# Reviewing an antibody Fv against an SCP2 domain protein

A phenylalanine just after a proline, near the start of a helix, offers a distinctive landmark on this target, an SCP2 domain-containing protein from Alicyclobacillaceae. The site around it is largely helical and mixes hydrophobic side chains with glutamines and lysines.

Target sequence: METIDARTIFAGMKTQFDPSAAKGVNAKIVYELSGHDASSWTLSVQDGALDVCEGRDDGRVQAIVRMSSDDFVKVAMGKANPMTLFMTGKLKIEGDPFLAQKFQSFFKKPDNI

Starting Fv: VH: QVQLVQSGAEVKKPGSSVKVSCKASGGTISNLVISWVRQAPGQGLEWMGWILVSDGVTNYAQKFQGRVIITADESSNTAYMELNSLKSEDTAVYYCAKNKEDDGPFWFVPTLNALDIWGQGTMVTVSS VL: DIVLTQTPLSLPVSLGDQASISCRSSQSLLYSYGDTYLHWYLQKPGQSPKLLIYKVSNRASGVPDRFSGSGSGTDFTLKISRVEAEDLGVYFCSQVDFVLSSTFGAGTKLELK

Computed backbone of the complex, before any changes:
Amino acid sequence: METIDARTIFAGMKTQFDPSAAKGVNAKIVYELSGHDASSWTLSVQDGALDVCEGRDDGRVQAIVRMSSDDFVKVAMGKANPMTLFMTGKLKIEGDPFLAQKFQSFFKKPDNI
Amino acid sequence: QVQLVQSGAEVKKPGSSVKVSCKASGGTISNLVISWVRQAPGQGLEWMGWILVSDGVTNYAQKFQGRVIITADESSNTAYMELNSLKSEDTAVYYCAKNKEDDGPFWFVPTLNALDIWGQGTMVTVSS
Amino acid sequence: DIVLTQTPLSLPVSLGDQASISCRSSQSLLYSYGDTYLHWYLQKPGQSPKLLIYKVSNRASGVPDRFSGSGSGTDFTLKISRVEAEDLGVYFCSQVDFVLSSTFGAGTKLELK
Repeated sequence: METIDARTIFAGMKTQFDPSAAKGVNAKIVYELSGHDASSWTLSVQDGALDVCEGRDDGRVQAIVRMSSDDFVKVAMGKANPMTLFMTGKLKIEGDPFLAQKFQSFFKKPDNI
Repeated sequence: QVQLVQSGAEVKKPGSSVKVSCKASGGTISNLVISWVRQAPGQGLEWMGWILVSDGVTNYAQKFQGRVIITADESSNTAYMELNSLKSEDTAVYYCAKNKEDDGPFWFVPTLNALDIWGQGTMVTVSS
Repeated sequence: DIVLTQTPLSLPVSLGDQASISCRSSQSLLYSYGDTYLHWYLQKPGQSPKLLIYKVSNRASGVPDRFSGSGSGTDFTLKISRVEAEDLGVYFCSQVDFVLSSTFGAGTKLELK
């Protein structure tokens, strides 16, 4: 397996989730991935329980992370720096950016995918 | 631990430019963010900008946009700050500093941490 | 730009006193469960600033436990439980916002009575 896609990355995030880090948290974040392999992903946390669904729920979300699918894969593989993507407009955050930052802390730091 | 050593003091005329160097030792700058902060005599600290060394991506404070150029040379392990069109108000000590790494699982939403290692400062005096 | 207002600008103390320094931001640095990138530096006379506290309450390496930071939203406090001579100097708060720009407070000079 030499190619990784968004579905594989989100599956890996589910296995890296730390319920104790998300204790008392109720939040919903959407990843909107654009480009030729476009997809949308809704990540919901309710008091330490994570749910990851492909597609965008039309309910209230606290933050939306927008980037190309190719860039998302590159970041997950350590081949692109999110700071660079953000500064060049290739990564955008709508809604609550502090919640978007905190949401990442609920997942263990990956060595590889 | 990385240490940052800056170039020596400079005296400049109004309208000229200055380029201050910041050489790292005890580690590489290649995966670091280097920030530049200045302090006018008797005054507080003023953030000027940063560079992500590996990618050459910069962010500048609005006040300095168009006058400041921050660069880095990985082969010499050195960052640089150039300030153009100098005025007497630019008389200050100029510091380089390294941003502290974040330890969290930060792979899709960028953050920028505090300045944990500082250079000794470079006095730049602008006078006619 | 986010403005940080420090009070007091000058804080005269005797050695052994408790000291408290305030930093107030012009807008909230927290929306939900996000980390707050609010930091404290000490600049001793004739020296470069040194990191003291990062992300509100985390002591930098080698910083004694008599230093503590607290706060959330717009109001942040640095406390020194027992002032020592080596603690004299100017204290700066700073913040990093979600567009990765930074600002500093004007400073608080901790000095002997």

Every structure here, and every gain, loss or tie, is a computed estimate rather than a measurement. H: and L: mark the binder's heavy and light chains, unprefixed residues belong to the target, and numbering runs sequentially along each chain. Each step modifies the best design so far, called the template.

At the start, CDR-H3 reaches from Met13 and Phe72 across to Gln101 and Gln104. CDR-H2 covers Met83, Thr84 and Met87, while CDR-L1 and CDR-L3 meet the landmark, Phe98.

## Step 1: L:Gly34Phe

The binder bearing L:Gly34Phe is predicted to stick to the target less well than the template. This CDR-L1 glycine only grazes Phe98, Leu99 and Lys102. The new ring rests against Phe98, but H:Trp107 loses touch with the target's Pro110. So much bulk may shift the Fv's seating, and the glycine stays.

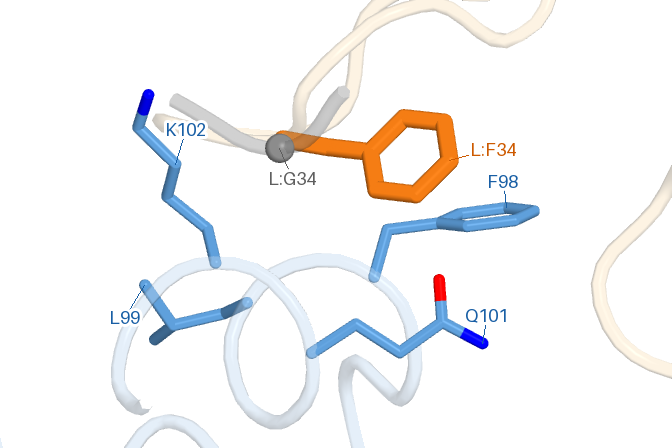
L:Gly34Phe beside Phe98, Leu99 and Lys102, with the old side chain gray, the new one orange and target residues blue. Dashes in these pictures mark polar contacts in a single prediction; a bond that most other predictions lack is treated as absent in the text.

## Step 2: L:Tyr33Gln

Here L:Tyr33Gln is examined, and modelled binding is essentially unaffected. The CDR-L1 tyrosine lies against Val25 and Lys102. Glutamine keeps Val25 and exchanges the lysine contact for a hydrogen bond to the Asn26 backbone, apparently an even trade. The template keeps tyrosine.

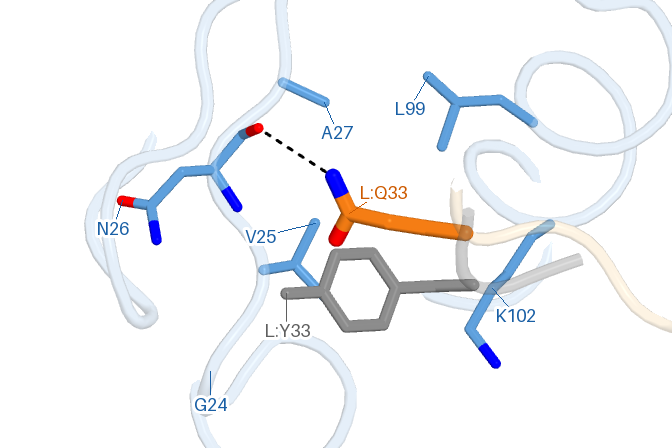
L:Tyr33Gln with Val25, Asn26 and Lys102.

## Step 3: H:Val109Arg

H:Val109Arg is predicted to be unfavorable for binding. This CDR-H3 valine nestles against Ile93, Ala100 and Gln101, and its backbone hydrogen-bonds to Gln104. Arginine extends to Pro97 and Phe98 as well, but both it and H:Phe108 lose their backbone bonds to Gln104. A long, charged side chain probably fits this largely nonpolar spot poorly, and it is not kept.

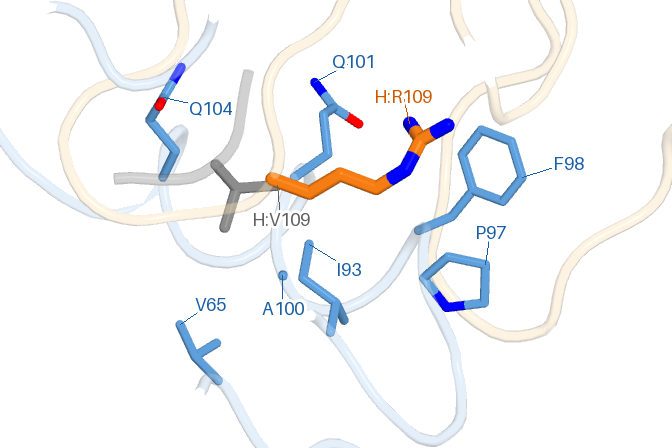
H:Val109Arg among Ile93, Pro97, Phe98, Ala100, Gln101 and Gln104.

## Step 4: L:Tyr31Arg

With L:Tyr31Arg in the binder, the computed verdict on binding is an improvement. The CDR-L1 tyrosine touches Asp96 and Phe98, whereas arginine touches only Phe98. Elsewhere H:Phe106 gains Lys109 and L:Phe98 gains Phe86, while H:Trp107 loses Pro110.

Arginine can lie flat against an aromatic ring, and its charge may suit the nearby Asp96, although no salt bridge appears. This design becomes the template.

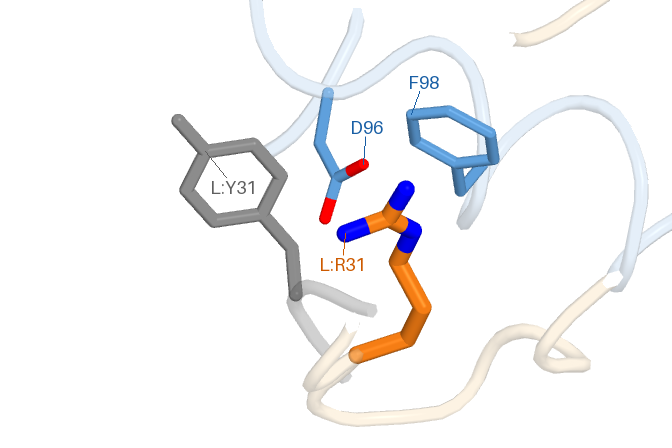
L:Tyr31Arg next to Asp96 and Phe98.

## Step 5: H:Gly104Tyr/L:Gly34Ala

With H:Gly104Tyr/L:Gly34Ala included, the binder is expected to outbind the template. In CDR-H3, a glycine with no lasting contact becomes a tyrosine lying against Gln104 and Ser105. In CDR-L1, alanine settles onto Phe98 and Leu99, where glycine only brushed Phe98 and Lys102. H:Phe108 also picks up Met13.

Both replacements plausibly fill spare room and stiffen a loop, but their contributions cannot be separated. Both enter the template.

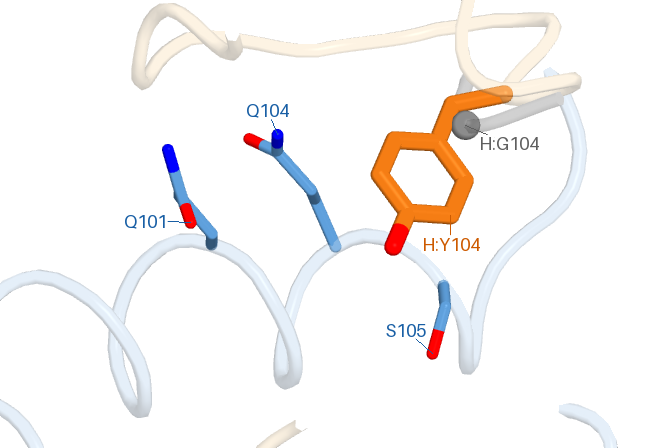
H:Gly104Tyr with Gln101, Gln104 and Ser105.

## Step 6: H:Thr111Phe/L:Ser32Phe

The pair H:Thr111Phe/L:Ser32Phe gives a far looser binder than the template in the prediction. The CDR-H3 phenylalanine touches Gln101, as threonine did. The CDR-L1 serine skims Asp96 and Leu99, and its replacement skims only Leu99.

H:Tyr104 loses Gln104, L:Phe98 loses Gln101 and L:Val99 loses Met83, though new contacts with Met83 and Ile93 form elsewhere. The rings seem to displace neighbors without finding partners of their own, and the pair is dropped.

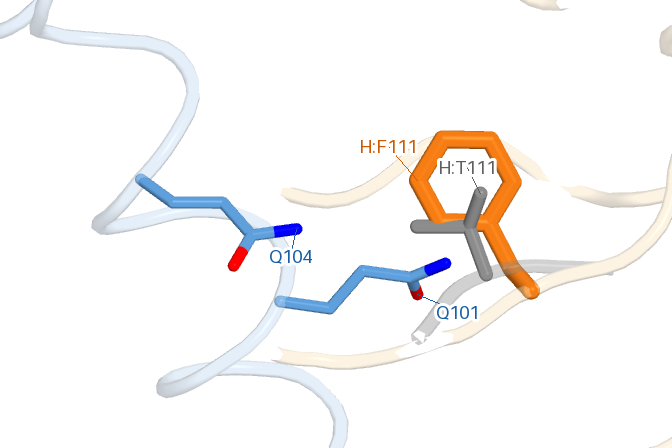
H:Thr111Phe beside Gln101 and Gln104.

## Step 7: H:Val109Lys

The binder bearing H:Val109Lys is predicted to hold the target far less well than the template. Valine now sits against Val65, Ala100 and Gln101, with its backbone bonded to Gln104. Lysine makes no lasting contact, and H:Tyr104, H:Phe106 and H:Phe108 each lose a partner, despite small gains elsewhere. As with arginine, length and charge appear to unseat the loop. Valine stays.

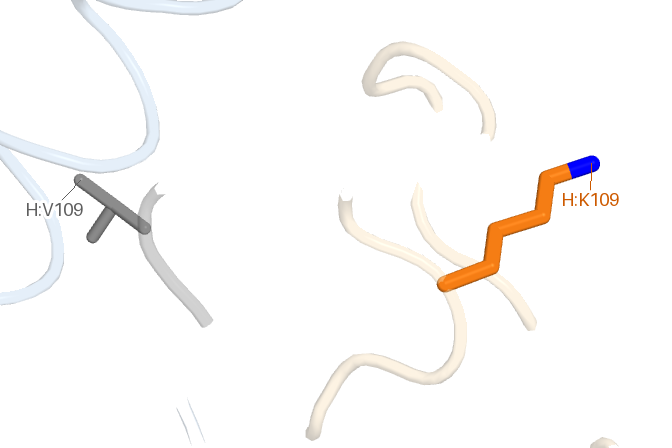
H:Val109Lys with the old binder laid onto the new pose, and no target residue near enough to draw.

## Step 8: H:Thr111Phe

Here H:Thr111Phe is examined alone, and it diminishes modelled binding. The ring again keeps Gln101, and the surrounding gains and losses repeat those of step 6. A large hydrophobic group probably crowds this polar spot, so threonine is retained. The milder decline suggests that L:Ser32Phe added to the earlier penalty, though the contacts do not show how.

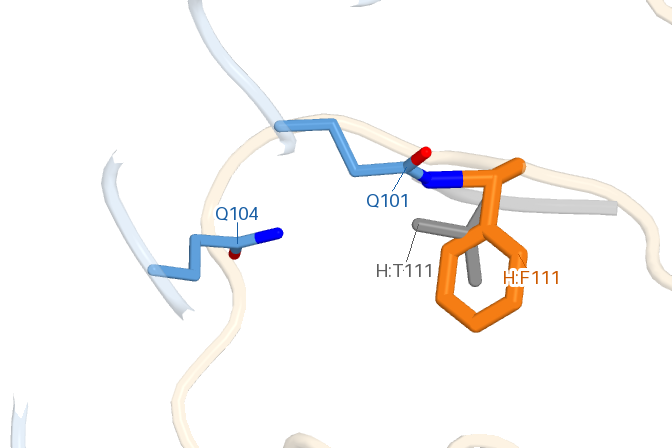
H:Thr111Phe as a single replacement, with Gln101 and Gln104.

## Step 9: H:Pro110Phe

H:Pro110Phe is computed to be strongly unfavorable for binding. This CDR-H3 proline fits against Pro82, Met83 and Phe86, and its backbone hydrogen-bonds to Gln101. Phenylalanine keeps only Met83. H:Leu52, H:Tyr104 and H:Phe106 also lose contacts, while H:Trp107 gains Met13. Proline's compact ring likely both fits the patch and shapes the backbone, so extra hydrophobic area is no substitute. It remains in the template.

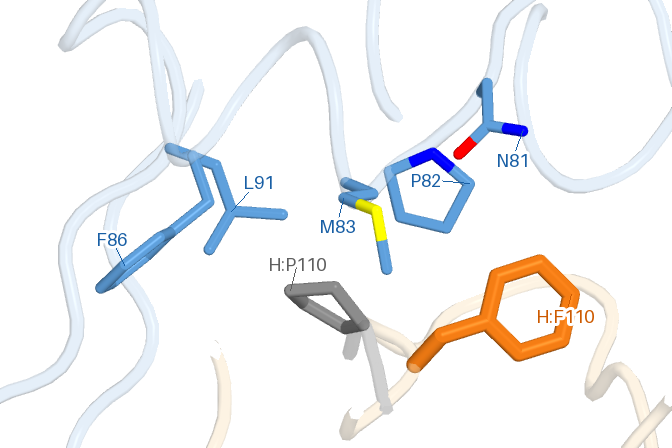
H:Pro110Phe near Pro82, Met83 and Phe86.

## Step 10: L:Asp35Val

For L:Asp35Val, the predicted verdict is much worsened binding. The CDR-L1 aspartate forms a salt bridge with Lys102. Valine still touches that lysine but cannot balance its charge, which probably explains much of the decline. H:Leu52 also loses Met83, and H:Phe106 loses Met13. Aspartate stays.

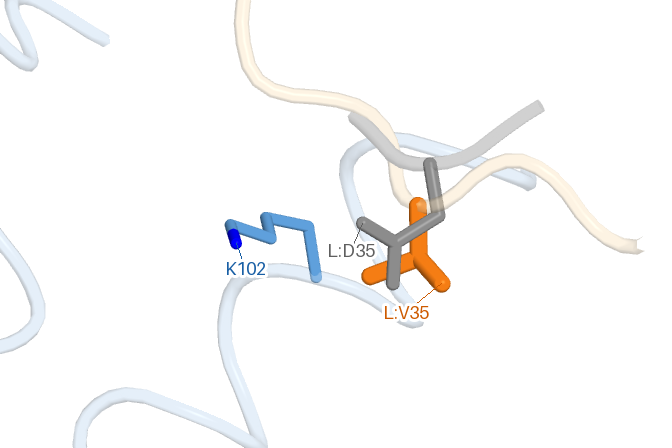
L:Asp35Val facing Lys102.

## Step 11: H:Phe106Leu

With H:Phe106Leu included, predicted binding tracks the template closely. The CDR-H3 phenylalanine touches Met13, Ala76, Lys109 and Pro110, while leucine touches Met13 and Phe107. L:Tyr33 loses Ala27. A hydrophobic group against Met13 seems sufficient, aromatic or not. The template is unchanged.

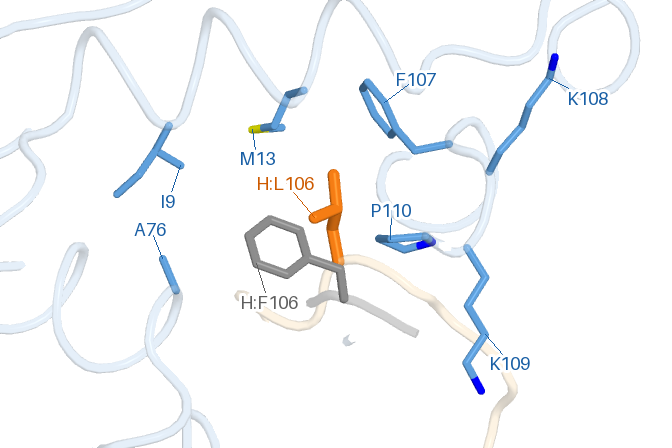
H:Phe106Leu among Met13, Ala76, Phe107, Lys109 and Pro110.

## Step 12: L:Val96Leu

L:Val96Leu is evaluated next, and the resulting binder is modelled as far looser than the template. Both side chains at this CDR-L3 position barely reach Phe98, and the only contact lost is between L:Tyr33 and Ala27. That does not explain so large a drop. Leucine might disturb packing within the Fv, and it is not adopted.

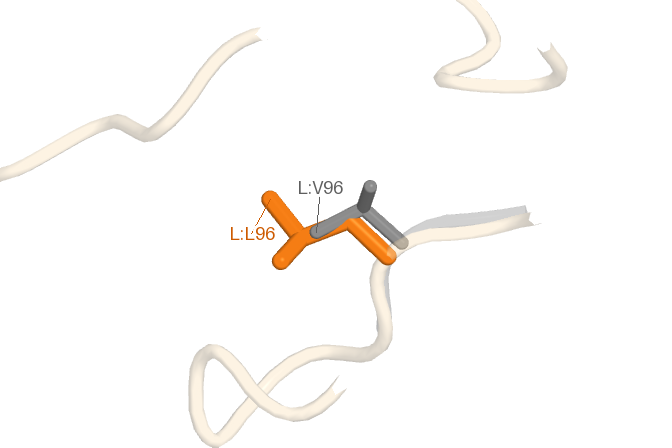
L:Val96Leu, with no target residue close enough to be shown.

## Step 13: H:Tyr104Asp/L:Arg31Gly

The binder bearing H:Tyr104Asp/L:Arg31Gly is expected to stick far less well than the template. Aspartate only grazes Ser105, where tyrosine covered it and Gln104. Glycine gives up arginine's contact with Phe98.

The L:Asp35 salt bridge to Lys102 also disappears, as do contacts with Ala27 and Phe86, although Met83 gains partners. Both replacements strip away packing surface, and neither can be blamed alone. Neither is kept.

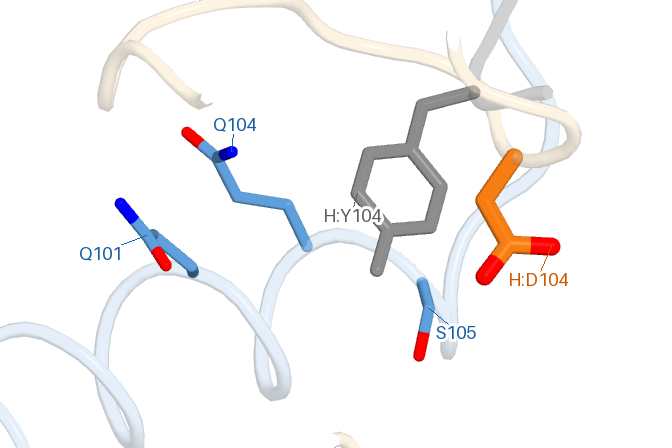
H:Tyr104Asp with Gln101, Gln104 and Ser105.

## Step 14: L:Leu100Val

Here L:Leu100Val is examined, and computed binding is about unchanged. The CDR-L3 leucine rests on Phe86, which the shorter valine barely reaches. This contact apparently contributes little, and the template keeps leucine.

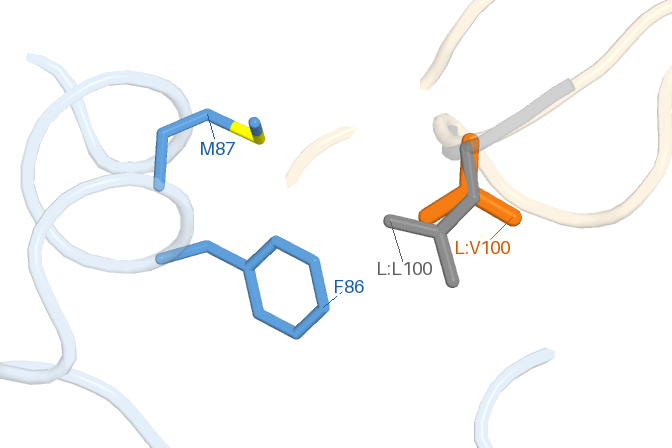
L:Leu100Val beside Phe86 and Met87.

## Step 15: H:Trp107Phe

H:Trp107Phe is predicted to be favorable for binding. The CDR-H3 tryptophan presses on Pro82 and Gln104, whereas phenylalanine only brushes these and Val75. Nearby, H:Asp103 gains a salt bridge with Lys109, H:Pro105 reaches the target's Phe107, and H:Phe106 reaches Gly12. Contacts are lost between H:Phe106 and Pro110, H:Phe108 and Met13, and L:Tyr33 and Ala27.

The smaller ring may let the rest of the loop settle more effectively. This replacement is carried forward.

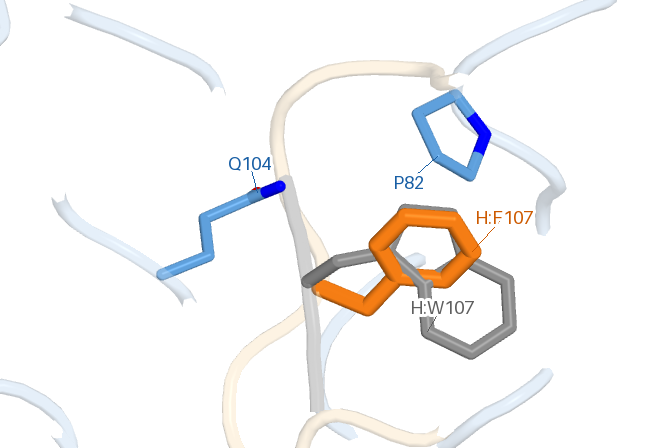
H:Trp107Phe with Pro82 and Gln104.

## The resulting design

The best design overall carries H:Gly104Tyr/H:Trp107Phe/L:Tyr31Arg/L:Gly34Ala. Its predicted binding is far better than that of the starting Fv, and its interface is modelled with confidence.

Final Fv: VH: QVQLVQSGAEVKKPGSSVKVSCKASGGTISNLVISWVRQAPGQGLEWMGWILVSDGVTNYAQKFQGRVIITADESSNTAYMELNSLKSEDTAVYYCAKNKEDDYPFFFVPTLNALDIWGQGTMVTVSS VL: DIVLTQTPLSLPVSLGDQASISCRSSQSLLRSYADTYLHWYLQKPGQSPKLLIYKVSNRASGVPDRFSGSGSGTDFTLKISRVEAEDLGVYFCSQVDFVLSSTFGAGTKLELK

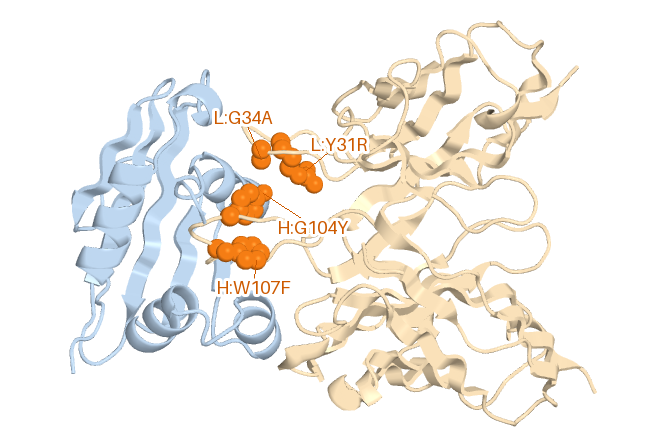
The whole final complex, with the target pale blue, the binder pale orange and side chains that differ from the start as orange spheres.

## What this target wants from a binder

The predictions favor a closely fitted CDR-H3. H:Phe108, never varied, lies against Ile9, Tyr31, Phe72, Val75 and Ala76. Compact, nonpolar H:Val109 and H:Pro110 follow, and the backbone of this stretch hydrogen-bonds to Gln104 and Gln101. Threonine is preferred to a ring at H:111, and phenylalanine to tryptophan at H:107. CDR-H2, also untested, covers Met87 and hydrogen-bonds to Thr84.

Around the target's Phe98, the models favor arginine at L:31 and a small residue at L:34. Alanine there and tyrosine at H:104 are supported only as a pair. Acidic partners suit the target's lysines: L:Asp35 for Lys102 and, on less direct evidence, H:Asp103 for Lys109. There is latitude for glutamine at L:33, leucine at H:106 and valine at L:100.

The predictions argue against long positive side chains at H:109, against phenylalanine at H:110, H:111, L:34 and probably L:32, and against removing the charge at L:35. Even a position that hardly meets the target can be sensitive, and L:96 is best left as valine.